# Substitutions in a minibinder against a type III secretion chaperone

The target, a type III secretion system chaperone from Comamonadaceae: MNAEQYQLLLQDLARVAGMADTAGLVAHGRLKIGELDAVMDHDPKYDENLLQVRMRLGTLPAESEDLTRAILEANYVSGYGGECVFSLFPASDDVIITMRVRLDASMSAQELWQGISDVARHAAQMWQGIVTVAQVTHVARPADMHLVGGMQA

The starting binder, 89 residues long: SEAYLMLVYVFKQIAEKAVKVLRKGVDMGKVNTVAEVDKEDIEALENDSEEAKQLLKELEEVLKLDIKEIDIDKFEKLFERTIKFLENQ

Co-folded model of the target and the binder:
């Protein structure tokens, strides 16, 4: 899918999603998928049939070393498909899900929207539970395990 | 989806650790209650200790199956039950 075909797909996606303001999506690949801020990333120089959908899942809580480790481990465990990777947005604590979507001639905007919406919905729900649990772990943790940078602890 | 299953893994790792830490606190409370608390408080601590044990057993079993074959309905019940247990501590 070349750049012009991709722009048509984005226009169709905006229509299917019922977006009131389509300028951000068409011009910048920015949209909201359920509760998640997202960016559509298509680089035809790299792979014209690859779309990366990057969704901001949420911010790491305080004392997130165990959560960060679990996220890195999850990238390894599910690596067979290569459909998703979790990362941090550079220089931030924002956790990003990157979905790899194959763009072929049969891909409809309806199918694309349904797929990314289902992921966003489930991911948002799971993330809220994960953060809740991580915050309980931080409170319940012995103080001597508390801070990496704090020698006074 | 793959993203969902990856988040199931993350939840399992974090929840197991949280439940283990709280179970140690509950078990220490049980040891201390022999001398200082009434029968109803002892029963509440025993119920919490047993729930923590059961949650750990179920959390450990989540990924013994192929991650792509996880029973979503069973996991969602475990997810809610685990969160409720931890929030009530």
């Amino acid at each position: 899918m070349n750049a012009e075909q991709y722009q048509l797909l984005l226009q169709d996606l905006a229509r299917v999603a019922g977006m009131a303001d389509t300028a951000g999506l068409v011009a910048h690949g920015r949209l909201k998928i359920g509760e998640l801020d997202a960016v559509m990333d298509h680089d035809p120089k790299y792979d014209e049939n690859l779309l990366q959908v990057r969704m901001r899942l949420g911010t790491l809580p305080a004392e997130s070393e165990d959560l960060t480790r679990a996220i890195l481990e999850a990238n390894y465990v599910s690596g067979y498909g290569g459909e998703c990777v979790f990362s941090l947005f550079p220089a931030s604590d924002d956790v990003i899900i990157t979905m790899r979507v194959r763009l072929d001639a049969s891909m409809s905007a309806q199918e694309l929207w349904q797929g990314i919406s289902d992921v966003a919905r489930h991911a948002a729900q799971m993330w809220q539970g994960i953060v809740t649990v991580a915050q309980v772990t931080h409170v319940a943790r012995p103080a001597d395990m508390h801070l990496v940078g704090g020698m006074q602890a | 989806s793959e993203a969902y299953l990856m988040l199931v893994y993350v939840f399992k790792q974090i929840a197991e650790k949280a439940v283990k830490v709280l179970r140690k606190g509950v078990d220490m409370g049980k040891v201390n209650t022999v001398a200082e608390v009434d029968k109803e408080d002892i029963e509440a601590l025993e119920n919490d200790s047993e729930e923590a044990k059961q949650l750990l057993k179920e959390l450990e079993e989540v990924l013994k199956l192929d991650i792509k074959e996880i029973d979503i309905d069973k996991f969602e019940k475990l997810f809610e039950r685990t969160i409720k247990f931890l929030e009530n501590q």

The site is largely hydrophobic, formed by two helical stretches of the target, around Asp66–Ser78 and Val119–Thr137, and a strand carrying Cys84 and Phe86. The binder lays helix 1 across it through Met6, Leu7, Val10, Phe11 and Ile14, while its helix 4 touches the target from Met126 to Val136.

Nothing here has been tested at the bench: all structures and effects on binding are computed. Each mutant is compared with the template, the best design up to that point.

## D27N + D41F

D27N + D41F is predicted to be neutral. Neither binder aspartate has a steady target contact, nor does the new loop residue Asn27. Phe41, on helix 2, reaches the target's Val136 in a shifted pose, with no net advantage. The template stays.

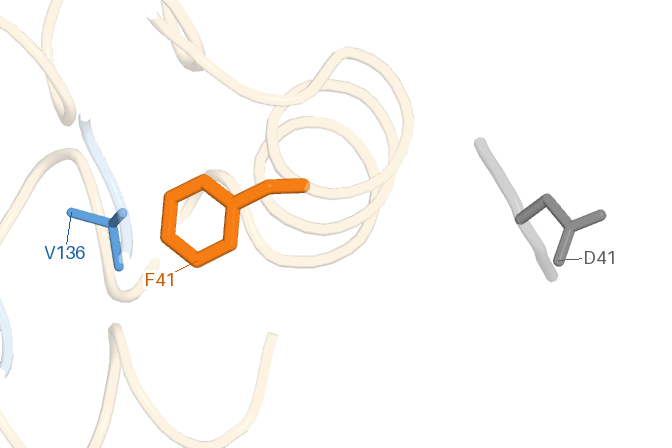
D41F beside Val136, with the old side chain gray, the new one orange and target residues blue. Throughout, dashed lines are the polar contacts of just the one model drawn; a bond that most other predictions lack is treated as absent in the text.

## K17R + E80I

The predicted effect of K17R + E80I is negligible, and neither is kept. On helix 1, Arg17 preserves the lysine's salt bridge to the target's Asp66, though not its packing. On helix 4, Ile80 rests against the target's Gln125, which the glutamate only grazes.

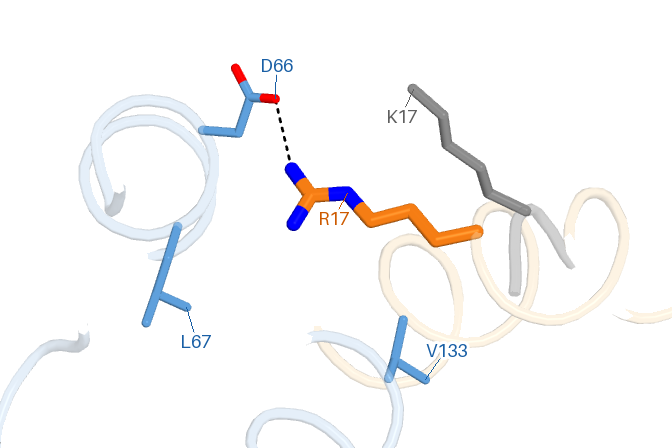
K17R with the target's Asp66, Leu67 and Val133.

## E2G + I14R

E2G + I14R is predicted to be very harmful, leaving no reliable pose. Glycine removes a side chain that lies against the target's Ser78, Glu83 and Cys84. Arginine brings a charge where Ile14 nestles among the target's Leu67, Ala70, Val133 and Ala134. Either could be responsible.

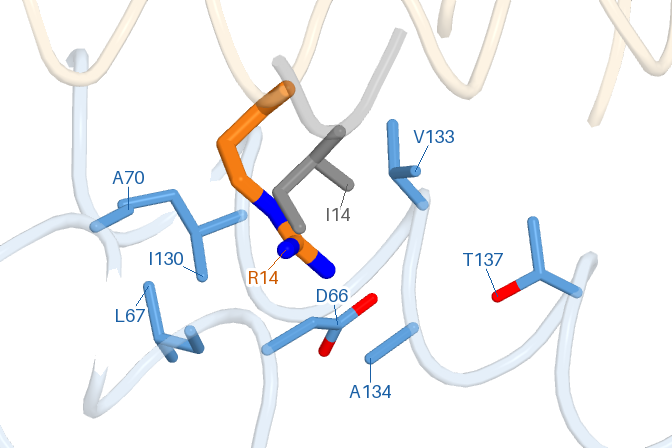
I14R amid the target's Asp66, Leu67, Ala70, Val133 and Ala134.

## V19I + I67K

V19I + I67K is a better predicted binder and becomes the template. The contacts do not explain why: position 19 on helix 1 makes no lasting target contact with either side chain, and the loop's Lys67 gives up the isoleucine's faint touch on the target's Val77.

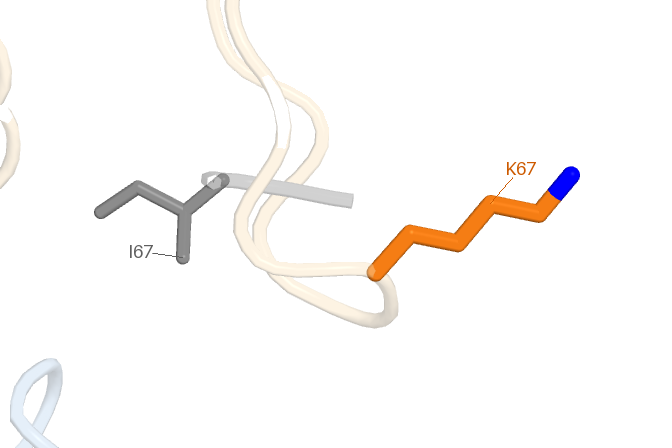
I67K, with no target residue close enough to draw.

## I70F + D71S

Predicted binding is essentially unchanged by I70F + D71S. Both loop positions stay clear of the target before and after, and the template stands.

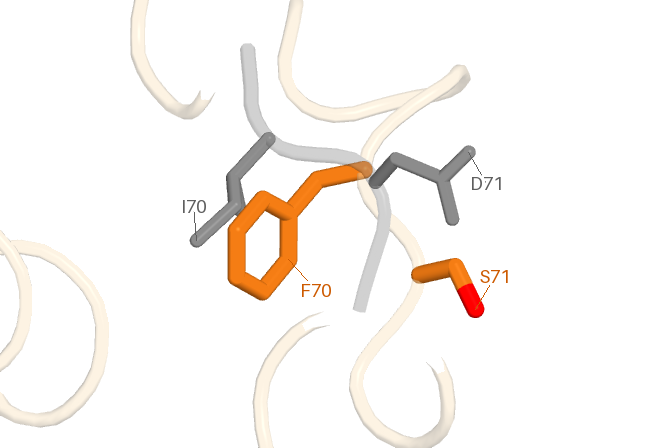
I70F + D71S, with no target residue in range.

## E16K + D41F

The predicted effect of E16K + D41F is strongly negative, and the complex cannot be placed with confidence. Neither Glu16 on helix 1 nor Asp41 holds the target in the template, so lost contacts offer no explanation. Phe41 is tolerated alongside D27N, which suggests that its effect depends on context or that the charge reversal hurts here.

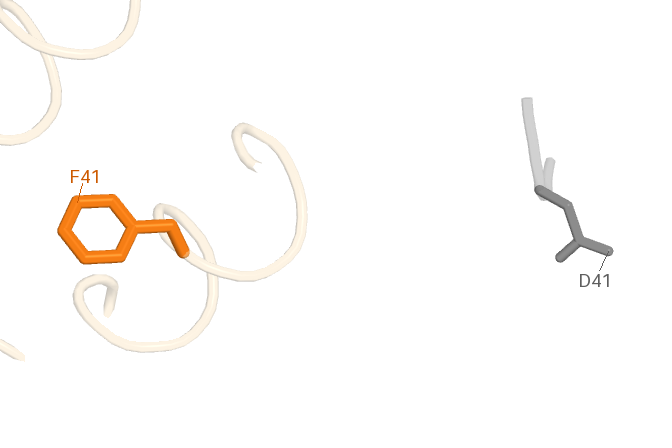
D41F overlaid on the earlier pose, with no target residue nearby.

## D38A + D41F

D38A + D41F is predicted to bind far better, and both substitutions enter the template. Ala38, like the aspartate before it, makes no steady contact, but Phe41 now lies on the target's Met126 and Gly129. Glycine leaves an open patch on a helix, which suits an aromatic ring much more than a carboxylate.

Helix 2 now lines the site, with binder Lys30 on Val136, Thr33 on Thr132, Val133 and Val136, and Val37 on Gly129 and Val133. Helix 4 no longer features, and binder Phe11 relinquishes Gly129 and Val133. Since the other D41F mutants gain nothing, the credit belongs to the pair in this background; removing Asp38's charge may help helix 2 settle.

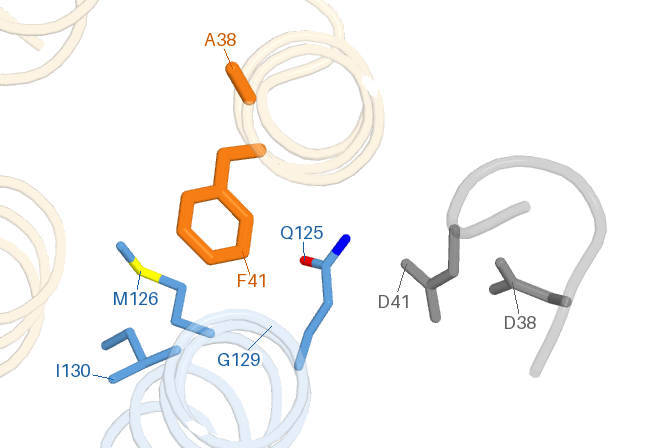
D38A + D41F with the target's Gln125, Met126, Gly129 and Ile130.

## E16K + T82V

E16K + T82V is predicted to be harmless, but is not adopted. Neither position, on helices 1 and 4, engages the target before or after. Helix 1 gains some packing on the target's Val136 and Thr137, while binder Thr33 loses Val133. Lys16 is therefore not damaging in every setting.

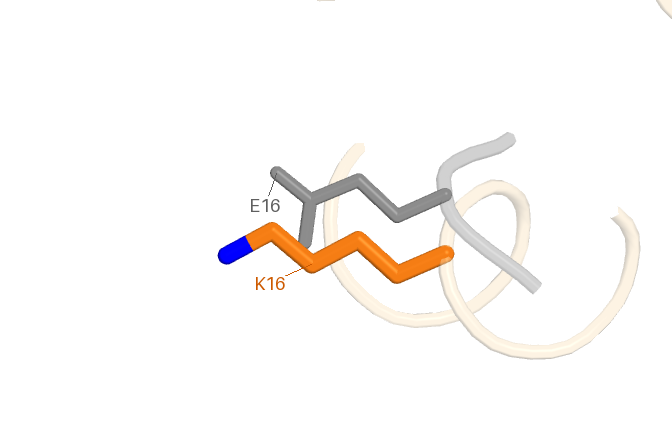
E16K, with no target residue near enough to show.

## A15T + T82V

With A15T + T82V the predicted effect is again neutral, so the template stays. Thr15 on helix 1 only brushes the target's Val133, as alanine does, and Val82 remains outside the interface.

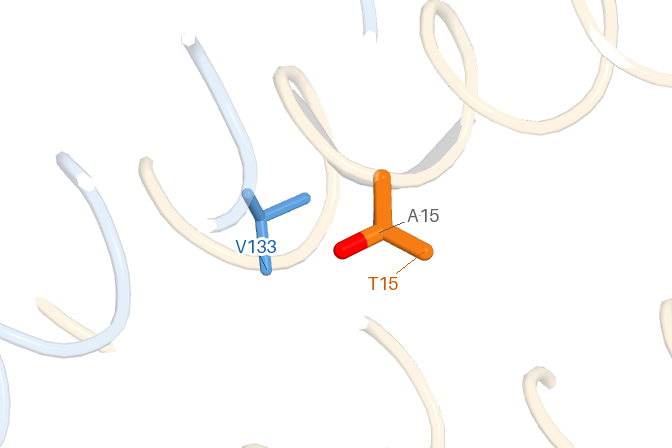
A15T beside the target's Val133.

## A18V + E40D

A18V + E40D is predicted to bind about as well as the template and is set aside. Val18 extends the alanine's contact with the target's Thr137 to Val136. Asp40 retains Glu40's backbone hydrogen bond to the target's Gln125, as one might expect of a conservative change.

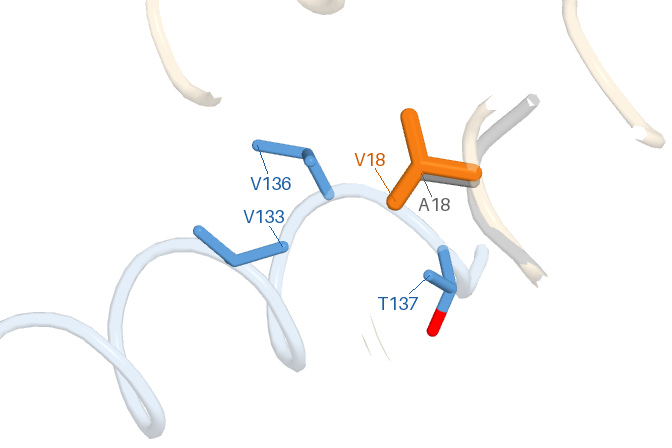
A18V with the target's Val133, Val136 and Thr137.

## E2H + A3S

E2H + A3S makes little predicted difference and is not retained. Glu2 hydrogen-bonds to the target's Ser78 and to the backbone of Glu83 and Cys84, but sits near Glu83's like charge. His2 contacts only Glu83, with a hydrogen bond, while Ser3 settles more firmly on Cys84 than alanine does. Relief of repulsion may offset the lost bonds.

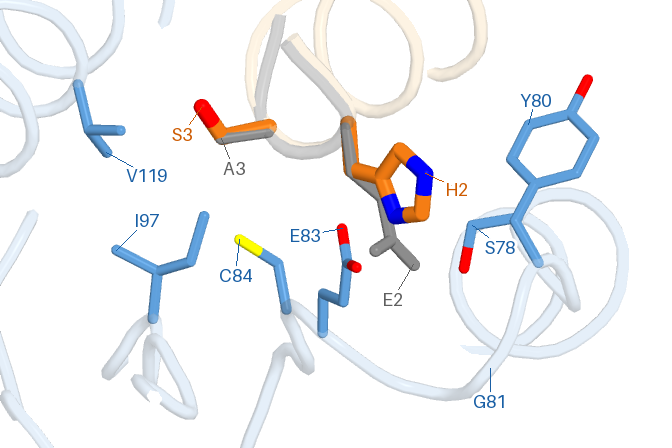
E2H + A3S near the target's Ser78, Glu83 and Cys84.

## E40R + F41L

E40R + F41L is predicted to be highly deleterious. Arg40 loses the backbone bond to the target's Gln125, and Leu41 leaves Met126 and Gly129. The pose shifts, costing helix 1 contacts with the target's Asn75, Ser78 and Met126. Leucine may be a poor stand-in for the flat ring, but the charge reversal could matter as much.

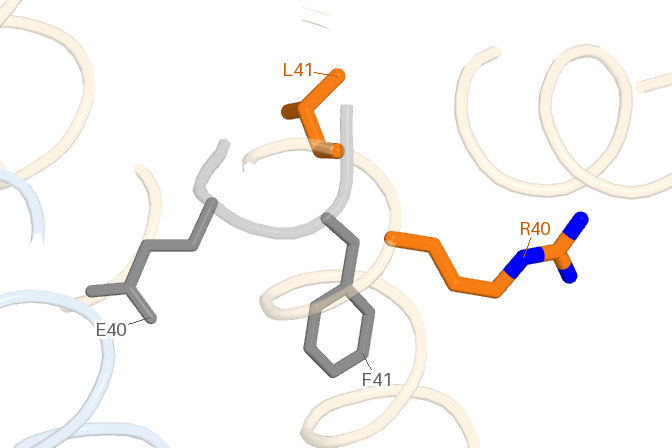
E40R + F41L, with no target residue within reach.

## K30N + T33N

K30N + T33N is a much poorer predicted binder. Both asparagines on helix 2 still touch the target's Val136, but Asn33 loses the threonine's hold on Thr132 and Val133. Asparagine lacks threonine's methyl group and lysine's long aliphatic stem, so it probably fits this greasy surface badly.

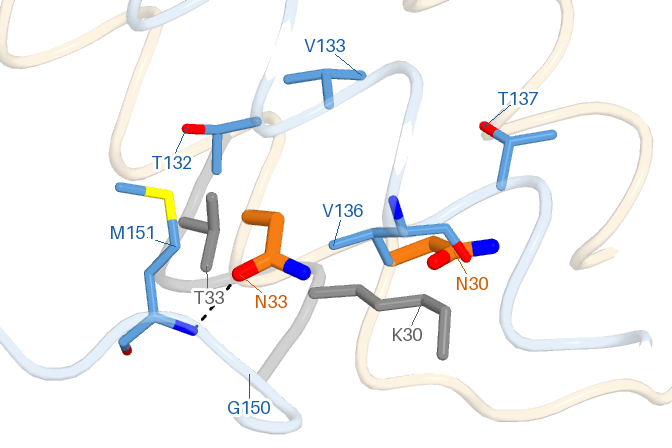
K30N + T33N with the target's Thr132, Val133 and Val136.

## V8I + I14M

V8I + I14M is predicted to bind much worse. Ile8 firms up the valine's marginal contact with the target's Met126, while Met14 keeps Asp66, Leu67 and Ala134 but loses Val133. Binder Thr33 also slips off Thr132. These changes look small for such a penalty; perhaps the pocket prefers a compact, branched side chain, or Ile8 crowds its neighbours.

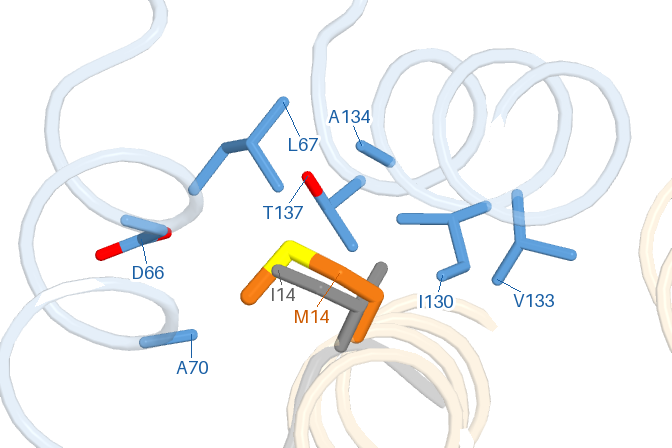
I14M among the target's Asp66, Leu67, Val133 and Ala134.

## F11H + V37L

For F11H + V37L the predicted effect is severely negative, with no dependable pose. Histidine puts a polar ring where Phe11 meets the target's Ile130, and leucine adds bulk where Val37 fits against Gly129 and Val133. Either might disrupt the packing of helices 1 and 2 on the target.

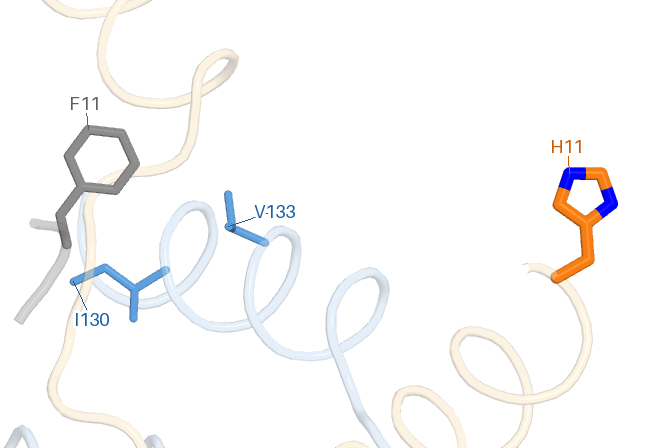
F11H overlaid on the earlier pose, beside the target's Ile130 and Val133.

## V8Y + E40R

V8Y + E40R is predicted to be very harmful, and no convincing complex emerges. Tyrosine is far larger than Val8, which just skims the target's Met126, and arginine reverses the charge at the residue bonded to Gln125. Each position has now changed in another badly scoring pair, so neither can be singled out.

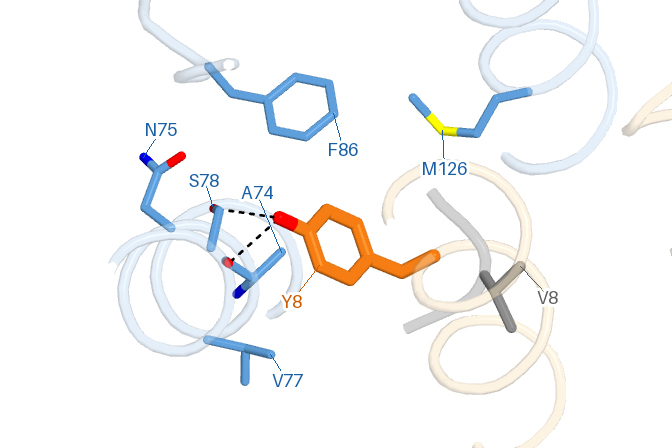
V8Y with the target's Ala74, Asn75, Ser78, Phe86 and Met126.

## What the target wants

The best design carries V19I + D38A + D41F + I67K and is predicted, with a confident interface, to bind far better than the start.

Its sequence: SEAYLMLVYVFKQIAEKAIKVLRKGVDMGKVNTVAEVAKEFIEALENDSEEAKQLLKELEEVLKLDKKEIDIDKFEKLFERTIKFLENQ

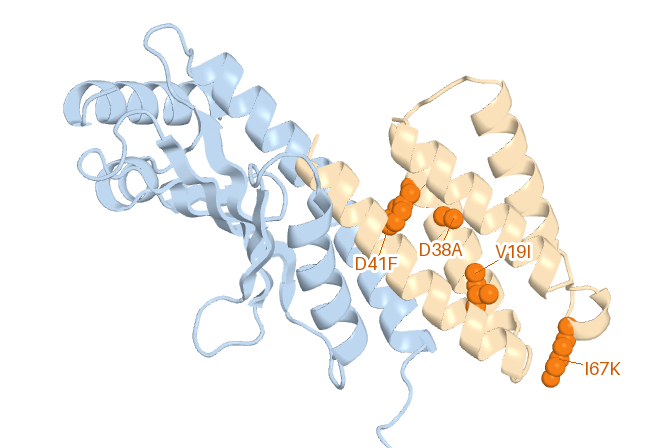
The final complex, target pale blue and binder pale orange, with side chains that differ from the start as orange spheres.

The predictions favor a hydrophobic face on binder helix 1: Met6 and Leu7 over the target's Phe86, Val10 and Phe11 on Ile130, and a branched Ile14 between Leu67 and Val133. Polar contacts flank it, with a hydrogen-bonding residue at position 2, Tyr9 bonded to the target's Glu73, and lysine or arginine at 17 for Asp66.

On helix 2 they favor Phe41, accompanied by Ala38, over the target's Met126 and Gly129. Compact Thr33 and Val37 cover Val133, Lys30 rests on Val136, and either acidic residue serves at 40.

The changes to avoid, all seen only in pairs, are glycine at 2, larger residues at 8 or 37, histidine at 11, arginine or methionine at 14, asparagine at 30 or 33, arginine at 40 and leucine at 41. Extra contacts at the rim, as from Val18, bring no predicted gain.